User: The target is a bacterial acyl carrier protein: MSEDIGVADRVVALLTQRLGILPEMVKPTAELAEDLGVDSVDAVEFTLGLEREFNVALPDQVIADVRTVQDVIDLVRERTRALSEAGRG
The starting binder is an antibody Fv: VH: QVQLVQSGAEVKETGESLNISCKVSGNSSTDKYFSWVRQMPGNGLEWMGRINPDNSKTNYRPSFQGHVTISADKSTSTAYLQWRSLKASDTAMYYCARLTRIEPEGRFPYYLLLIWGQGTMVTVSS VL: EIVMTQSPLTLPVTPGAPASISCRSSQSLHFVMFGDLLDWYLQKPGQSPQLLIYLVSNRASGVPDRFSGSGSGTDFTLKISRVEAEDVGVYYCMQRLRGYDFGQGTRLEIK

In silico complex, binder last:
């Protein structure tokens, strides 16, 4: 699916448009909490935004190690690849 | 000691505009968001939306999107709830609440609806 | 939107007796980083709401230890071990997972 292509841009759009984070701050190595100022309100909104945008579920065991923007991108790519069979549906 | 002081009660007619306010009394740089909560007569609580005054980002309950506007003035520590055109169904008590950082602190700063204003009664007659 | 259902809607209690209020959500309230995003509020007569319990079981500052919360997923309970006259008011559960939704409230009354 085209979700693997453009995942990074769509994640960045959620951070900039939905959370209001300045685009120049959103680097792959940026930490969500310490560098981008993501708080508990933001984290809930962002996680729900990711699930809706990419049609994925983000279970506890998988998301526990997410720290950076790149970690989010990698997680979404993994979860959307697992859903590559959705087209059979 | 932080308090939220809301503007006084309002009696309006259908179709009129209205702007009610919520001002922070006291100083706390750790508080971040304002929320508005509606309580219709004889009914429970209904969250309307919130604003981050640092970047003016708003989030609305979908049923209020387009009907009300939430705004804030960071320089005066004041949040606003505005209607362009009131309906009779807007008759309610309106609370502002401030999301305040609490413990325990996880990986993300944690915020809850801890501090509430005294409420503003809005009565809309046809 | 998540439908929050409280029971009972009216709870008359003899002073000193225990009270229990149920809150059920139409979806699991579990959030990966924080656990179950369920809080309890009390609105005393003529007053603004006040936070009692956050994240299911944590008492807010100044809340007596006769208040306790429990539950997980979709089923949550607020308990008062010994009801006092000052506990009169309407109790609301609130979910914070998808927007904010309050239950319809439980009116606690002294008999």
């Amino acid at each position: 699916m085209s979700e693997d292509i453009g995942v990074a841009d769509r994640v960045v759009a959620l951070l900039t448009q939905r959370l209001g984070i300045l685009p120049e701050m959103v680097k792959p190595t940026a930490e969500l909490a310490e560098d981008l100022g993501v708080d508990s309100v933001d984290a809930v909104e962002f996680t729900l935004g990711l699930e809706r945008e990419f049609n994925v579920a983000l279970p506890d065991q998988v998301i526990a190690d997410v720290r950076t923007v790149q970690d989010v991108i990698d997680l979404v790519r993994e979860r959307t690849r697992a859903l590559s069979e959705a087209g059979r549906g | 000691q932080v308090q939220l002081v809301q503007s006084g009660a309002e009696v309006k007619e259908t179709g009129e505009s209205l702007n009610i306010s919520c001002k922070v009394s006291g100083n706390s740089s750790t508080d971040k968001y304002f929320s508005w909560v509606r309580q219709m007569p004889g009914n429970g609580l209904e969250w309307m939306g919130r604003i981050n005054p640092d970047n003016s980002k708003t989030n609305y309950r979908p049923s209020f999107q387009g009907h009300v506007t939430i705004s804030a003035d960071k320089s005066t520590s004041t949040a606003y709830l505005q209607w362009r055109s009131l309906k009779a169904s807007d008759t309610a008590m309106y609370y502002c609440a401030r999301l305040t950082r609490i413990e325990p602190e996880g990986r993300f700063p944690y915020y809850l609806l801890l501090i509430w204003g005294q409420g503003t009664m809005v009565t809309v007659s046809s | 939107e998540i439908v929050m259902t409280q029971s009972p809607l009216t709870l008359p209690v003899t002073p000193g007796a225990p009270a229990s209020i149920s809150c059920r959500s139409s979806q699991s309230l579990h959030f990966v980083m924080f656990g179950d995003l369920l809080d309890w509020y009390l609105q005393k007569p003529g007053q603004s709401p006040q936070l009692l319990i956050y994240l299911v079981s944590n008492r807010a500052s100044g809340v007596p230890d006769r208040f306790s919360g429990s539950g997980s997923g979709t089923d949550f309970t607020l308990k008062i071990s010994r009801v006092e006259a000052e506990d009169v008011g309407v109790y609301y559960c609130m979910q914070r997972l998808r927007g904010y939704d309050f239950g319809q409230g439980t009116r606690l009354e002294i008999k």
Where does it sit?

Advisor: It covers the target's helix around S40 to L48, the adjoining loop at G37 to D39, and patches near L19 and D60 to R67. The site mixes acidic and hydrophobic side chains. Numbering is sequential along each chain, and I label antibody residues heavy or light; unlabelled ones are the target's. All structures and binding effects here are computed, not measured.

User: What does heavy R50P do?

Advisor: Predicted affinity falls sharply. In CDR-H2, heavy R50 rests against V41 and forms a salt bridge with E45. Proline cannot supply that charge and may distort the backbone, though the mutant has no reliable pose to examine.

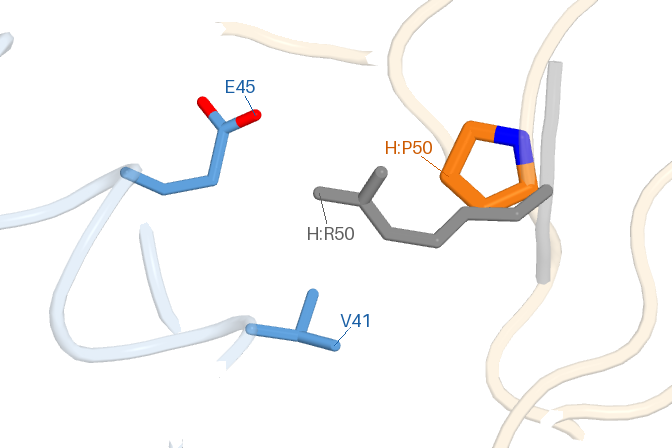
Heavy R50P is overlaid on the earlier pose near V41 and E45, with the old side chain gray, the new one orange and target residues blue. In every panel, a dashed line is a polar contact in that particular model; the discussion ignores those that don't recur across predictions.

User: And heavy R107L with light L97Y?

Advisor: The predicted effect is about neutral, so neither is kept. Heavy R107 in CDR-H3 hydrogen-bonds to the V66 backbone and lies against R67, whereas leucine makes no lasting contact. In CDR-L3, light L97 only grazes V44 and L48, while tyrosine packs against V44. The pose moves, and heavy R50 takes over from heavy K32 in pairing with D39. Gains and losses may cancel.

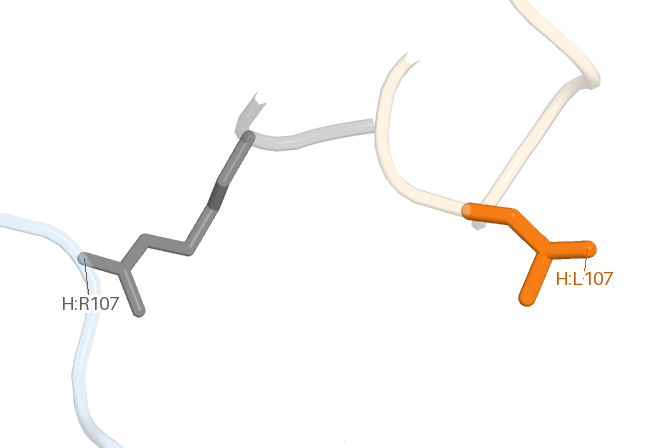
Heavy R107L is shown with the old binder laid onto the new pose and no target residue near enough to draw.

User: What about light F31L?

Advisor: It is predicted to destabilize the complex. The CDR-L1 ring lies across A43, V44 and T47. The mutant's placement is uncertain, but leucine probably covers that helix face less well.

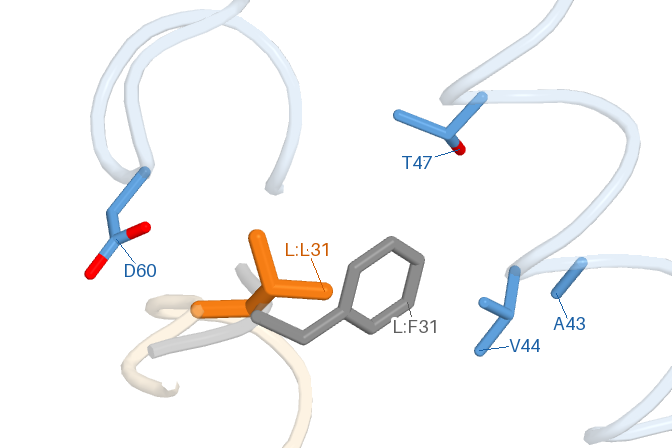
Light F31L is overlaid on the earlier pose beside A43, V44, T47 and D60.

User: How does heavy K57W fare?

Advisor: It is inferior by the score. This CDR-H2 lysine hydrogen-bonds to the Q17 backbone and touches R18. Tryptophan yields no dependable pose; a flexible, positive side chain may suit this spot better than a bulky ring.

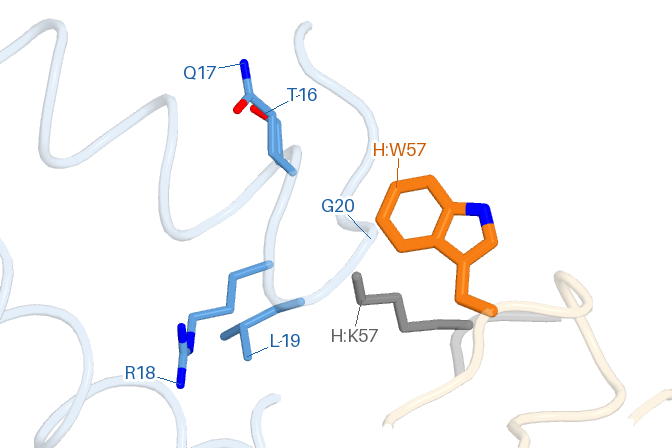
Heavy K57W is overlaid on the earlier pose beside target residues T16 to G20.

User: And light L97I?

Advisor: Predicted affinity decreases, and the pose becomes uncertain. Leucine's faint contacts with V44 and L48 don't explain this. Isoleucine branches closer to the backbone, which might disturb the loop.

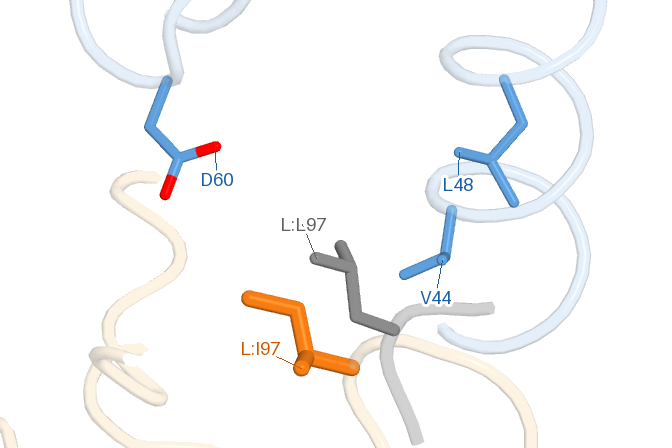
Light L97I appears with V44, L48 and D60.

User: What happens with light V32H?

Advisor: Predicted affinity is essentially unchanged, so the starting design remains the current lead. This CDR-L1 valine touches D60 and I63. Histidine keeps D60 and adds a backbone hydrogen bond to it, but loses I63, perhaps an even trade.

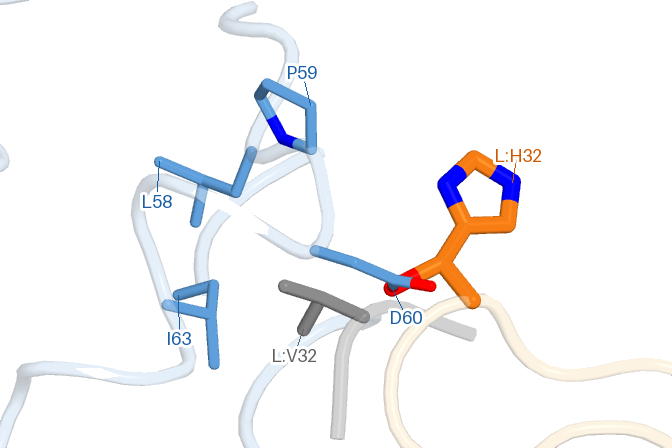
Light V32H appears with L58, P59, D60 and I63.

User: What about heavy K57R with light F34Y?

Advisor: Predicted affinity rises greatly, and this mutant becomes the current lead. The pose shifts. Where lysine reached Q17 and R18, heavy R57 hydrogen-bonds to the L19 and G37 backbones, lies against G20 and I21, and forms a salt bridge with D42. Light F34 in CDR-L1 packed against S40 and A43, but tyrosine only brushes S40. Heavy R50 now pairs with D39 and D42, while heavy K32 loses D39.

Arginine's ability to donate several hydrogen bonds at once makes it the likelier contributor, but neither replacement is tested alone.

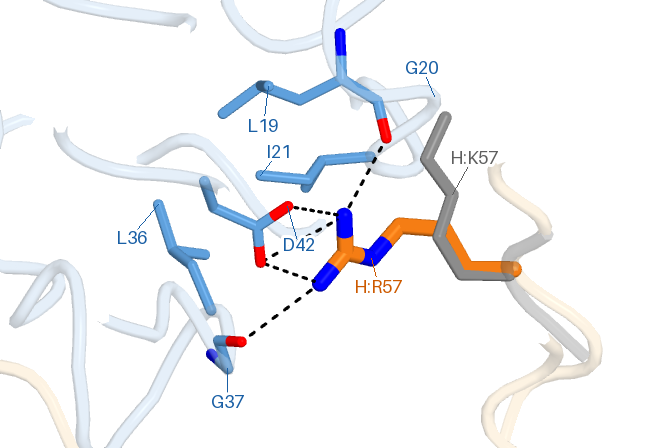
Heavy K57R is shown near L19, G20, I21, G37 and D42, with the old binder laid onto the new pose.

User: From there, what does heavy R107D do?

Advisor: The predicted effect is strongly negative. Heavy R107 now hydrogen-bonds to the A64 backbone and touches V66, despite the like charge of R67 nearby. Aspartate might seem a natural partner for R67, yet gives no trustworthy pose. It is short, cannot donate that bond and may be repelled by acidic neighbors such as D65.

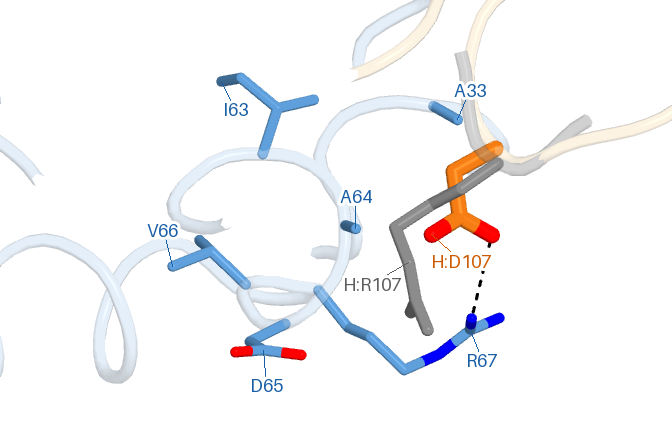
Heavy R107D appears with A33 and target residues I63 to R67.

User: And heavy Y33F?

Advisor: The mutant is level with the current lead by the score and is not kept. This CDR-H1 position loses its hydrogen bond to the G37 backbone, but the ring still rests on D39. The hydroxyl therefore seems dispensable.

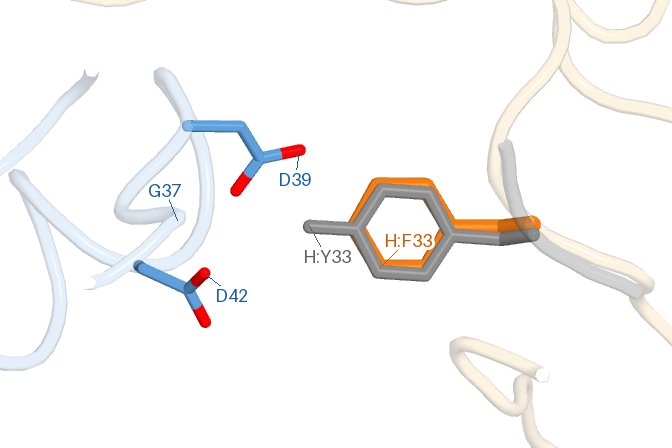
Heavy Y33F appears with G37, D39 and D42.

User: How about heavy N59G with light R96I?

Advisor: Together they are predicted to destabilize the complex. Heavy N59 in CDR-H2 grazes D42, which glycine no longer does. Light R96 in CDR-L3 brushes S40 and V41, and isoleucine only V41. Heavy Y33 also loses its packing against D39. Either replacement could be responsible.

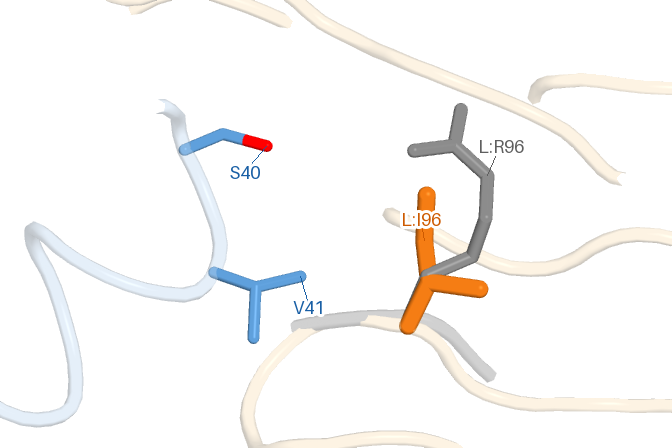
Light R96I appears with S40 and V41.

User: And light R96N?

Advisor: Predicted affinity increases, making this the current lead. Asparagine also retains just a faint touch on V41, so its own contacts don't explain the gain. Elsewhere, heavy Y33 gains a hydrogen bond to D39 and heavy F108 packs against A33. A smaller polar residue may let neighboring loops settle.

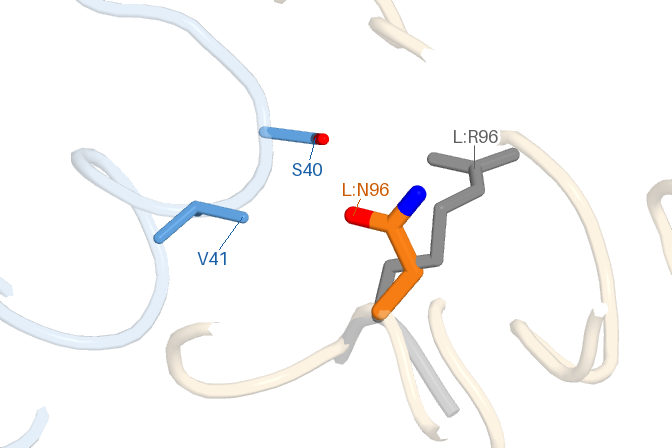
Light R96N appears with S40 and V41.

User: What does light F31L do in this background?

Advisor: Predicted affinity falls steeply. The ring now lies against S40 and V44, and leucine again leaves the pose unresolved. Losses in both backgrounds suggest that the broad aromatic surface matters.

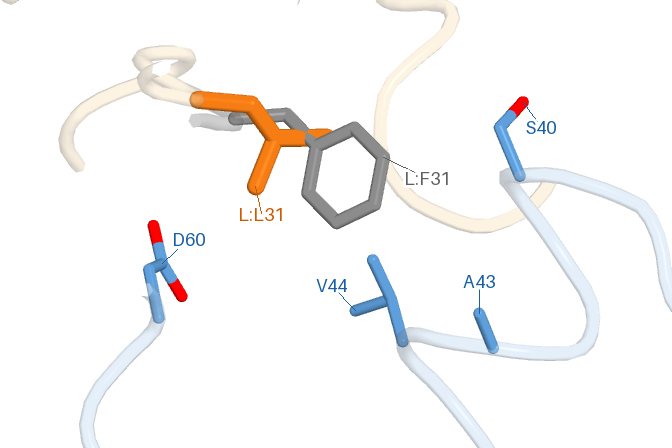
Light F31L is overlaid on the earlier pose beside S40, A43, V44 and D60.

User: And light L97G?

Advisor: It is far inferior by the score. Leucine now packs against V44, whereas glycine only skims S40, V41 and V44. Light V32 and light Y34 gain contacts with D60 and S40 respectively, but these apparently cannot offset lost hydrophobic packing or a looser loop.

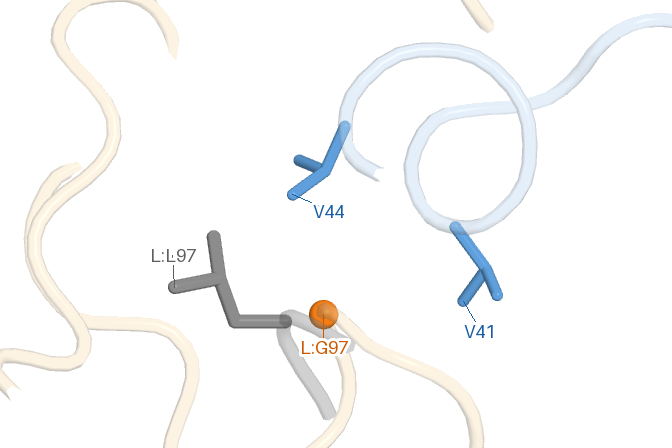
Light L97G appears with V41 and V44.

User: What about heavy Y110H?

Advisor: The predicted effect is positive, and the mutant becomes the current lead. This CDR-H3 tyrosine hardly reaches S40, while histidine hydrogen-bonds to it. The smaller polar ring seems better placed, even though heavy Y33 loses its hydrogen bond to D39 and heavy P109 its packing there.

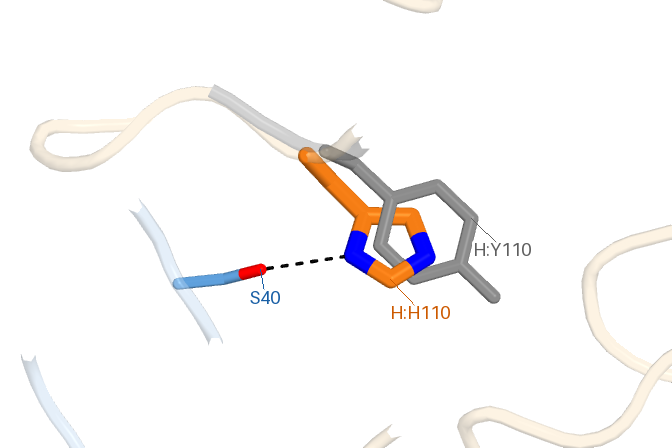
Heavy Y110H appears with S40.

User: And heavy R57K with heavy H110Y?

Advisor: Predicted affinity decreases, so neither is kept. Lysine retains the D42 salt bridge and touches L19 and I21, but lacks arginine's hydrogen bonds to the L19 and G37 backbones. Tyrosine gives up the S40 hydrogen bond. Both losses plausibly matter, though their shares cannot be separated.

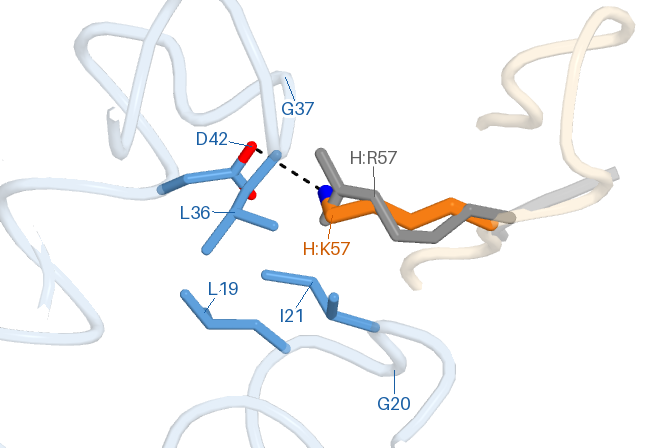
Heavy R57K appears with L19, G20, I21, G37 and D42.

User: Which design is best overall, and what does this target want?

Advisor: The best carries heavy K57R, heavy Y110H, light F34Y and light R96N. It is far superior to the start by the score, with a confidently modelled interface.

Its sequence is: VH: QVQLVQSGAEVKETGESLNISCKVSGNSSTDKYFSWVRQMPGNGLEWMGRINPDNSRTNYRPSFQGHVTISADKSTSTAYLQWRSLKASDTAMYYCARLTRIEPEGRFPHYLLLIWGQGTMVTVSS VL: EIVMTQSPLTLPVTPGAPASISCRSSQSLHFVMYGDLLDWYLQKPGQSPQLLIYLVSNRASGVPDRFSGSGSGTDFTLKISRVEAEDVGVYYCMQNLRGYDFGQGTRLEIK

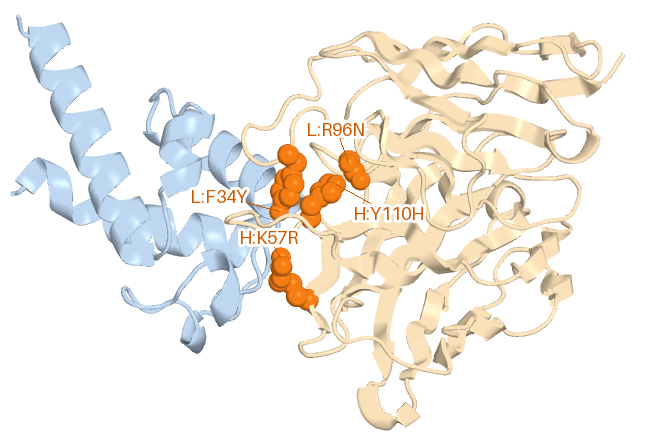
The final complex shows the target in pale blue, the binder in pale orange and the changed side chains as orange spheres.

The predictions favor arginines at heavy 50 and 57, facing the acidic D39 and D42 patch, with heavy R57 also bonding to backbone. They favor histidine at heavy 110 for S40, phenylalanine at light 31 and leucine at light 97 against V44, and the small polar asparagine at light 96. Heavy 33 accepts either tyrosine or phenylalanine against D39. Heavy F108 spreads across L32, A33, V38, D39 and A43, although no mutant tests it.

They disfavor proline at heavy 50, tryptophan at heavy 57, aspartate at heavy 107, leucine at light 31, and isoleucine or glycine at light 97. Overall, the predictions favor positive, hydrogen-bonding side chains at the acidic patch and well-fitted hydrophobic ones along the adjacent helix.